Student: The target is an Rv3235 family protein from Micromonosporaceae: GASARPRRPAPQAGEPPAPPPHPAAQRFVGMCVEILNGYRPAAHLRQVTHPKHCAAVTDQLTRRTVRVRMSPSHAARQGSLVRVRRMLVSEPLPGVAELVAVLEQGTTAWAMAVRLERQTRPAPGTSTWLCTLVQVV

The starting nanobody, numbered sequentially along its chain, is: QVQLQESGGGLVQPGGSLRLSCAASGFTISKYYLRWYRQAPGEEREFVAFISPSDGYTNYADSVKGRFTISRDNGKNTLYLQMNSLKPEDTAVYFCVARSWSGTESWGQGTQVTVSS

Co-folded model of the target and the binder:
Amino acid sequence: GASARPRRPAPQAGEPPAPPPHPAAQRFVGMCVEILNGYRPAAHLRQVTHPKHCAAVTDQLTRRTVRVRMSPSHAARQGSLVRVRRMLVSEPLPGVAELVAVLEQGTTAWAMAVRLERQTRPAPGTSTWLCTLVQVV
Amino acid sequence: QVQLQESGGGLVQPGGSLRLSCAASGFTISKYYLRWYRQAPGEEREFVAFISPSDGYTNYADSVKGRFTISRDNGKNTLYLQMNSLKPEDTAVYFCVARSWSGTESWGQGTQVTVSS
């Protein structure tokens, strides 16, 4: 149940509560799926990924998948759209989230492990949670 | 029960405009991947437009870029497609499609758009 999950420390007076990782995890994995399906350019990962890690994250994301091309001739495509079969998210330490997404395209499935880290003072226009690692297995 | 109902199709002259609506029930559209597809007689379904649930980013098939606009109204739980500068080749049945986070897709029944010269 919802009450069994670890709770974040209470916010200090005058500050908004620190956001939980689950919406950020959904946003990050959703953006990855949009990129893999050809709906969104990979450069948009900069909005949700720590700058130090953007190149490595992009490389890992695209390692195993055949990108879907949007084409008038849908019958010429080789496979189905990528979807999320399952996603599990945990916050093993405050401000460190770990998730595993099981992705599926046609009959092929693979796992994507993601680490997100909460930014104390996020840059304008970036997420409070930023991806620092992706590993595709 | 997840349901999608398209409306707003009809007959229009070339160069005209139509606005399609897709009313959703049984789920909240703000959390779903939303798309429009179309199918002309004897053709396969083709992608038209996409809007992201996370930030509202939009993308379009090349054949409709600059003429069609996808949007949503979360308060009315409704997806829209504004179609301008319509051409005879836009004649098709238009479908709205919602895909859940887990990948389950729901399709509307479609609405006919006919652009006649």

Tutor: All structures and changes in binding here are computed predictions, not measurements.

Student: What does Phe50→Leu do in the nanobody's CDR2?

Tutor: It scores above the starting design. Phe50 lies against the target's Glu34 and Tyr39, while the smaller leucine reaches only Tyr39, which binder Asn59 stops packing against. In exchange, binder Tyr33 meets target Gly30, and Arg99 and Ser102 in CDR3 hydrogen-bond to the backbone of target Val82 and Val84. Those gains may outweigh the losses. This mutant becomes the template, the design that further replacements build on.

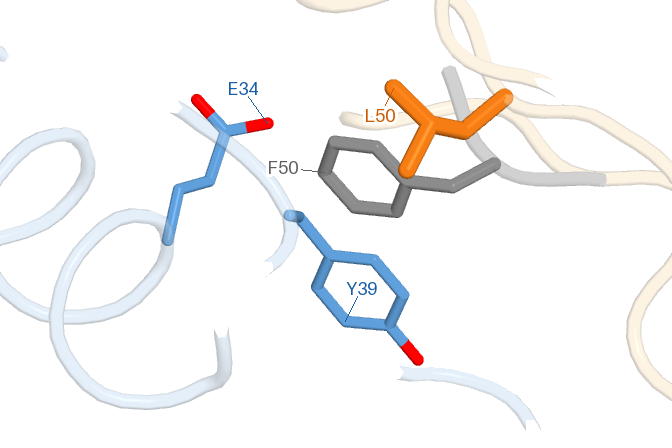
Phe50→Leu beside Glu34 and Tyr39, with the old side chain gray, the new one orange and target residues blue. The close-ups each come from a single predicted structure, whose polar contacts are dashed; only those that persist from model to model count as bonds in the text.

Student: How about Ser54→Tyr in CDR2 with Ser102→Trp in CDR3?

Tutor: That pair scores far below the template. Tyr54 rests on target Arg27 and Gly30, where serine only grazed Arg27. Trp102 meets target Ala18, giving up serine's packing and backbone hydrogen bond with Val84, and binder Trp101 loses target Val29. Loosening CDR3 may be the cost, though neither replacement is isolated.

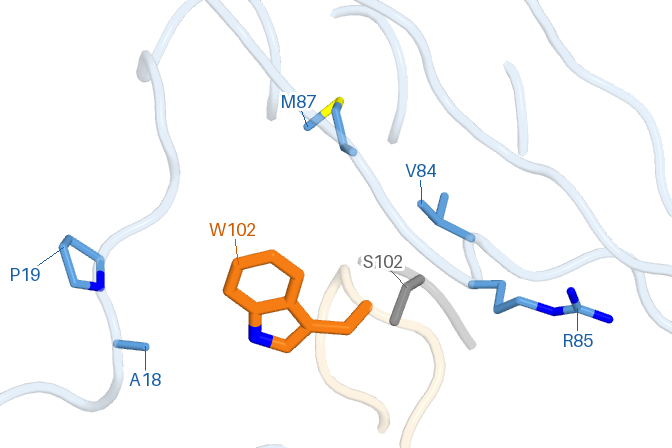
Ser102→Trp near target Ala18, Val84 and Met87, with the old binder overlaid on the new pose.

Student: And Tyr33→Trp in CDR1, together with Leu50→Phe?

Tutor: This is expected to be a much stronger binder, and it becomes the template. Tyr33 touched Gly30 and Glu34 on a target helix. The broader tryptophan adds Val33 and hydrogen-bonds to Glu34, as its ring NH is suited to do. Phe50 again spans Glu34 and Tyr39. In CDR3, Arg99 gains target Leu81 and Trp101 gains Gly30, although the backbone bonds from Arg99 and Ser102 disappear. Only Trp33 separates this mutant from the start, so it earns the credit for the gain over that design.

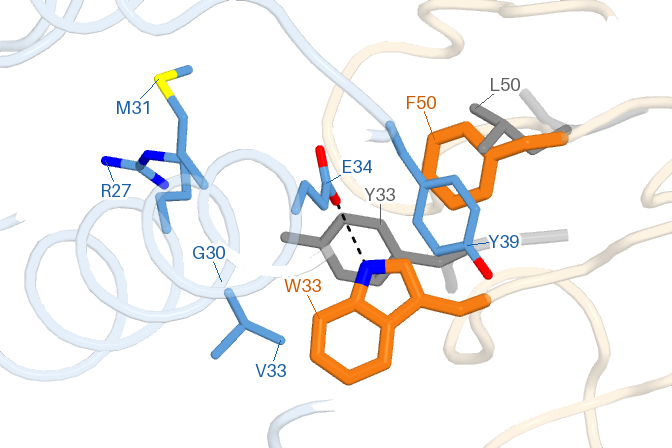
Tyr33→Trp and Leu50→Phe around target Gly30, Val33, Glu34 and Tyr39.

Student: What happens with Phe50→Leu on this template?

Tutor: Now it scores far below, and no reliable pose emerges to show what replaces the ring's contacts with target Glu34 and Tyr39. The same replacement helped alongside Tyr33, so the preference at binder position 50 evidently depends on its neighbor at 33. Phe50 stays.

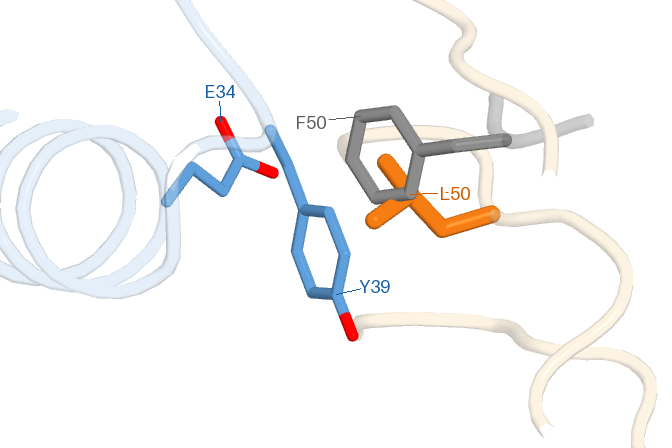
Phe50→Leu next to target Glu34 and Tyr39.

Student: What about Trp101→Ile in CDR3?

Tutor: It scores about level with the template, which is retained. Trp101 covers target Gln26, Val29, Gly30, Val84 and Met87. Isoleucine keeps only Val84, including the backbone-to-backbone hydrogen bond, while framework Glu46 picks up target Pro72. The contacts don't readily explain so little change, but the large ring appears dispensable.

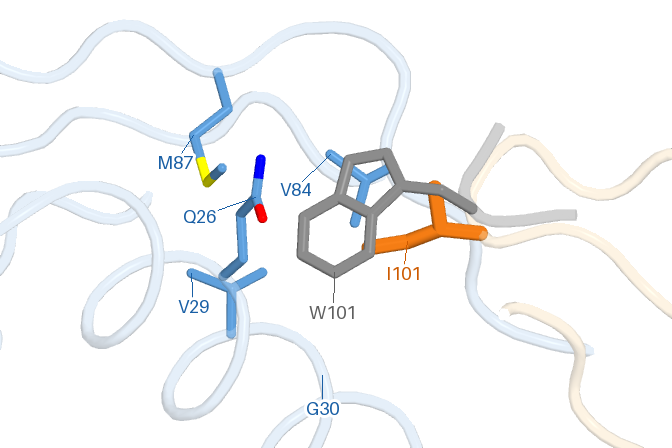
Trp101→Ile among target Gln26, Val29, Gly30, Val84 and Met87.

Student: Suppose we combine Trp33→Asn in CDR1 and Arg99→Phe in CDR3?

Tutor: The prediction is a much weaker binder. Asparagine only brushes target Glu34, losing tryptophan's hydrogen bond and its cover of Gly30 and Val33. Phe99 sits against target Leu81 just as arginine does. The uncovered helix is the likelier cause, though both positions change at once.

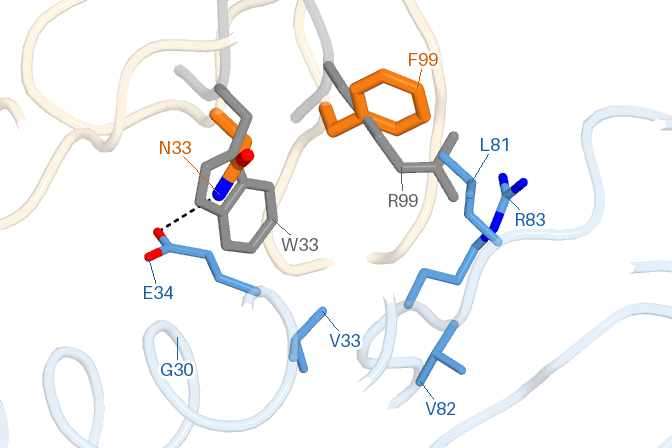
Trp33→Asn and Arg99→Phe, with target Gly30, Val33, Glu34 and Leu81.

Student: How does Phe50→Ile fare?

Tutor: Far below the template. Isoleucine holds target Tyr39 but loses Glu34, and the pose shifts. Binder Arg35 loses its hydrogen bond and packing with Tyr39, and Trp101 leaves target Met87. With Trp33 present, a flat aromatic ring seems to seat the interface in a way that neither branched side chain does.

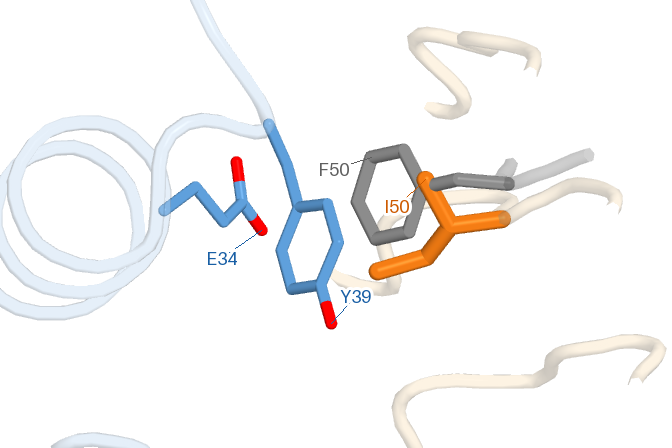
Phe50→Ile beside target Glu34 and Tyr39.

Student: What of Tyr57→Leu in CDR2 plus Ser102→Gly in CDR3?

Tutor: This mutant is expected to bind much more weakly, and its placement is uncertain. In the template, Tyr57 lies across target Arg40, Pro41 and His44, while Ser102 skims Arg83 and Val84. Leucine lacks a flat face for that first patch, and glycine may make CDR3 floppier. Either could contribute.

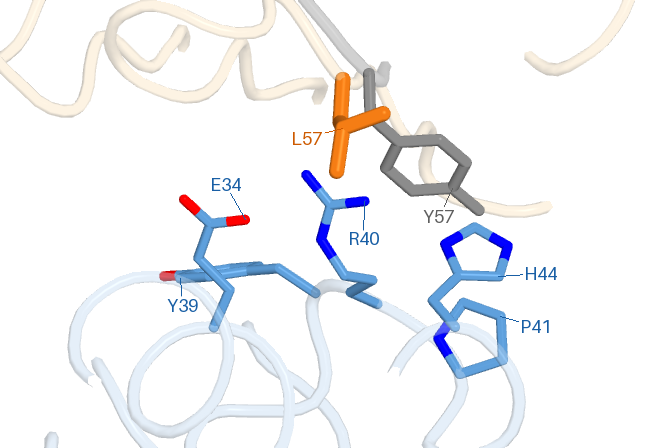
Tyr57→Leu overlaid on the template's pose, near target Arg40, Pro41 and His44.

Student: And Asp55→Gly with Tyr57→Phe, both in CDR2?

Tutor: They score far below the template, without a dependable pose. Glycine cannot make Asp55's salt bridge to target Arg40. Phenylalanine keeps the ring that Tyr57 lays on Arg40, Pro41 and His44, dropping only the hydroxyl. I suspect the lost charge more, but the pair doesn't establish that.

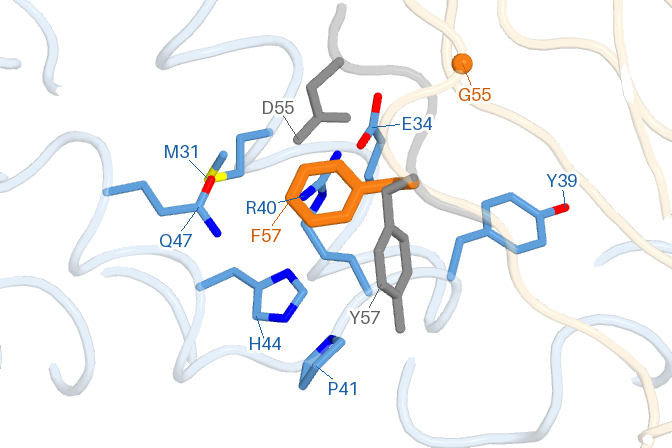
Asp55→Gly and Tyr57→Phe overlaid on the template's pose, around target Arg40, Pro41 and His44.

Student: What comes of Trp33→Tyr and Trp101→Ser?

Tutor: A much weaker binder is predicted. Tyr33 keeps only packing on target Glu34, without the hydrogen bond or the contacts to Gly30 and Val33. Ser101 hardly reaches Val84, where tryptophan had a backbone bond and a broad, largely nonpolar patch. Tyr33 already scores lower in the starting design, so serine's share is unclear.

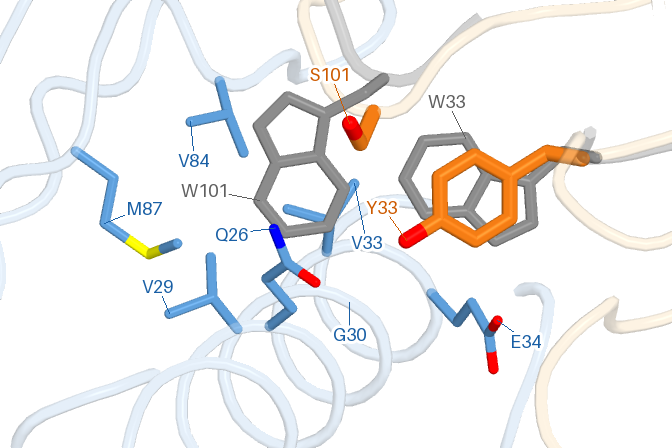
Trp33→Tyr and Trp101→Ser, with target Gly30, Val33, Glu34, Val84 and Met87.

Student: How about Arg35→Asp in CDR1 and Arg99→Pro in CDR3?

Tutor: The mutant scores below the template and docks differently. Arg35 packs against and hydrogen-bonds to target Tyr39, whereas Asp35 does both with His44. Position 99 moves from target Leu81 to Tyr39, Arg40 and Pro41. Reversing a charge and stiffening a loop could each disturb the original arrangement, and the new contacts apparently don't compensate.

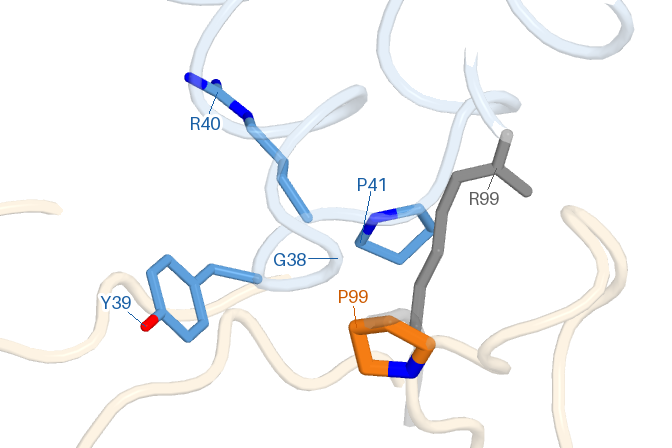
Arg99→Pro near target Tyr39, Arg40 and Pro41, with the old binder overlaid on the new pose.

Student: What if Trp33→Tyr is paired with Ser54→Tyr?

Tutor: That scores far below the template. Tyr33 keeps target Glu34 packing and bonds to Gly30's backbone, but loses Val33 and the Glu34 hydrogen bond. Ser54 scarcely meets Glu34 and Arg40, while Tyr54 spreads over Arg27, Gly30, Met31 and Glu34. Binder Trp101 also loses Gly30. Extra contact at 54 does not appear to substitute for Trp33.

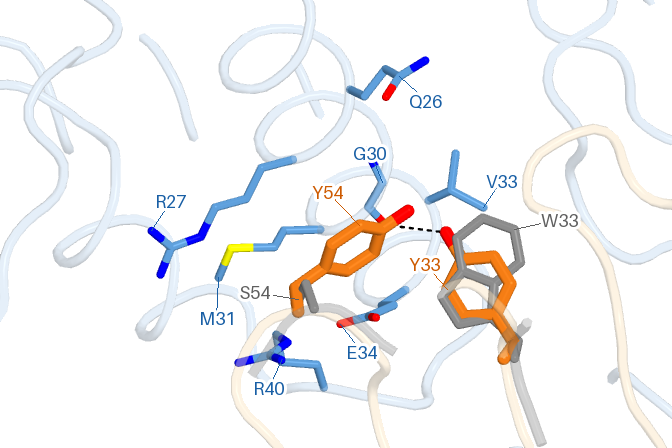
Trp33→Tyr and Ser54→Tyr along target Arg27, Gly30, Met31, Val33 and Glu34.

Student: And Asp55→Gly with Arg99→Lys?

Tutor: Predicted binding is much weaker, and no pose can be trusted. The acid that pairs with target Arg40 is removed again. Lysine keeps the positive charge at 99, but may not reproduce arginine's fit against target Leu81. Both mutants with Gly55 fare badly, which suggests the salt bridge matters without isolating it.

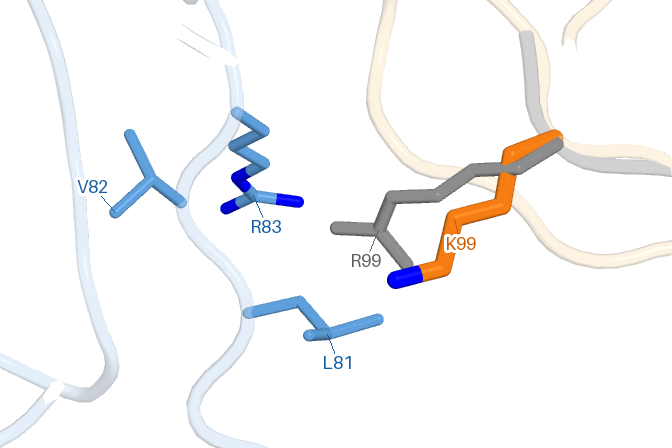
Arg99→Lys overlaid on the template's pose, beside target Leu81, Val82 and Arg83.

Student: What does Ser54→Asp do with Arg99→Lys?

Tutor: It scores far below the template, with the pose again unresolved. Ser54 sits at the fringe of target Glu34 and Arg40, so an aspartate could be repelled by one or attracted by the other. Asp55 is intact here, which raises the possibility that lysine at target Leu81 carries its own cost.

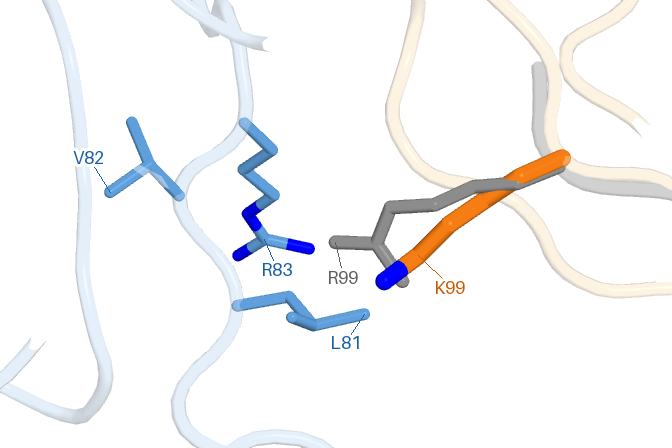
Arg99→Lys near target Leu81, Val82 and Arg83, overlaid on the template's pose.

Student: How about Trp101→Phe and Ser102→Trp, side by side in CDR3?

Tutor: This is expected to be a stronger binder, and it takes over as template. Phe101 keeps target Gln26, Val29, Val84 and Met87, giving up Gly30 and the backbone bond to Val84. Where serine only skimmed the target strand, Trp102 lies along Val84, Arg85, Arg86 and Met87 and makes a backbone hydrogen bond with Arg83. Binder Asn59 also gains a bond to target Gly38's backbone.

Student: Why does Trp102 land differently than before?

Tutor: Perhaps the smaller ring at 101 leaves room for it on the strand. The earlier mutant also differed at 33, 50 and 54, however, so the credit belongs to the pair in this setting.

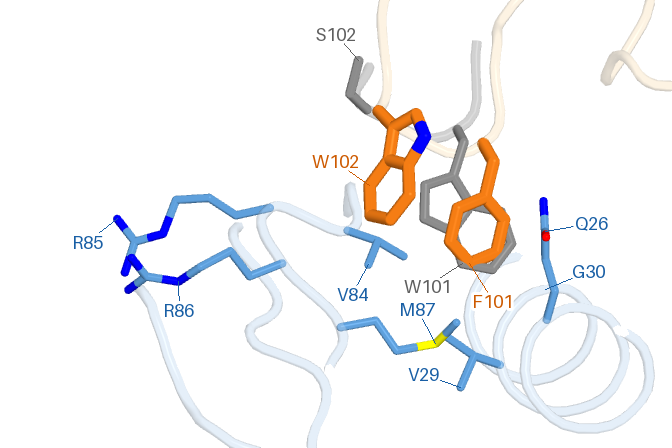
Trp101→Phe and Ser102→Trp against target Gln26, Val29 and Val84 through Met87.

Student: What about Asp55→Tyr with Arg99→Trp?

Tutor: They score far below the new template and yield no convincing pose. Tyrosine cannot supply the negative charge that pairs with target Arg40, and tryptophan may be too bulky where Arg99 meets target Leu81. Their effects can't be separated.

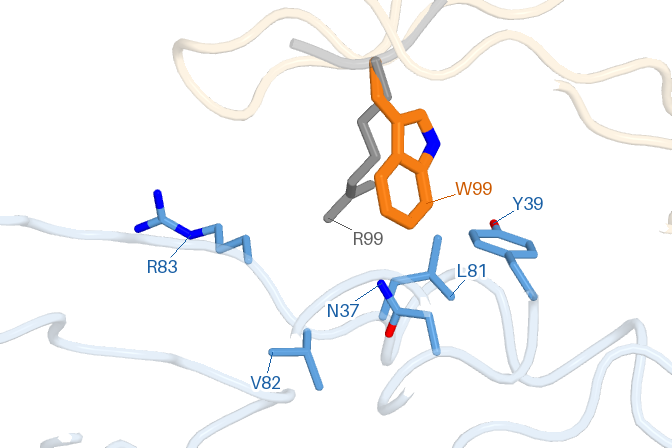
Arg99→Trp overlaid on the template's pose, near target Tyr39, Leu81 and Arg83.

Student: And Phe50→Leu with Asn59→Asp in CDR2?

Tutor: A much weaker binder is expected, with no reliable docking. Leucine removes the ring against target Glu34 and Tyr39, already a costly change beside Trp33. Asn59 packs on Tyr39 and hydrogen-bonds to the backbone of Gly38 and Tyr39. Aspartate lacks its amide donor, which may add to the loss.

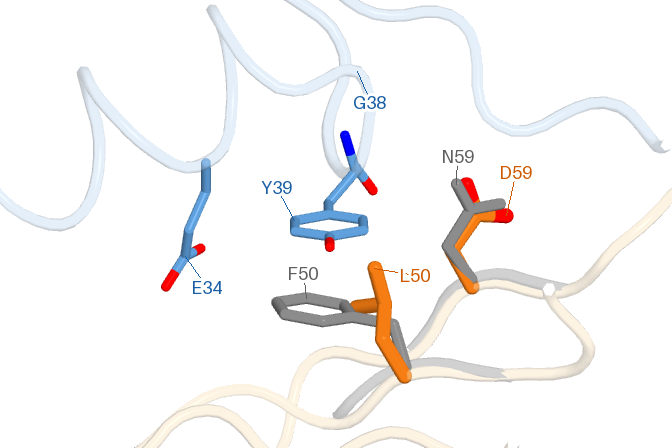
Phe50→Leu and Asn59→Asp overlaid on the template's pose, with target Glu34, Gly38 and Tyr39.

Student: Which design comes out best overall?

Tutor: The one carrying Tyr33→Trp, Trp101→Phe and Ser102→Trp, with Phe50 restored. It scores far above the start, and its interface is predicted with confidence: QVQLQESGGGLVQPGGSLRLSCAASGFTISKYWLRWYRQAPGEEREFVAFISPSDGYTNYADSVKGRFTISRDNGKNTLYLQMNSLKPEDTAVYFCVARSFWGTESWGQGTQVTVSS

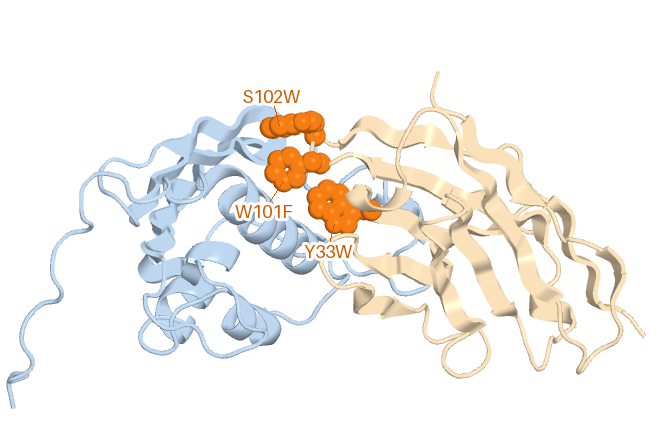
The final complex, with the target pale blue, the binder pale orange and side chains that differ from the start as orange spheres.

Student: So what does this target want from a binder?

Tutor: The predictions favor covering three neighboring patches. On the helix bearing target Gly30, Val33 and Glu34, they favor binder Trp33, a broad ring that also donates a hydrogen bond, supported by Phe50 spanning Glu34 and Tyr39. These two preferences have the clearest evidence.

Around the target loop at Gly38 to Pro41, they favor keeping binder Arg35, framework Phe47 and Asn59 around Tyr39, Tyr57 over Arg40 and Pro41, Ser52 bonding to Glu34 and Arg40, and the acidic Asp55 paired with Arg40. That advice rests on contacts and paired replacements, and Phe47 and Ser52 are never varied.

At the target strand from Arg83 to Met87, they favor a hydrophobic residue at 101, best as Phe101 beside Trp102, with Arg99 against nearby Leu81.

They disfavor smaller residues at 33, and leucine or isoleucine at 50 once Trp33 is present. Every mutant that enlarges Ser54, removes Asp55 or replaces Arg99 also scores lower, though always with a second replacement that may share the blame.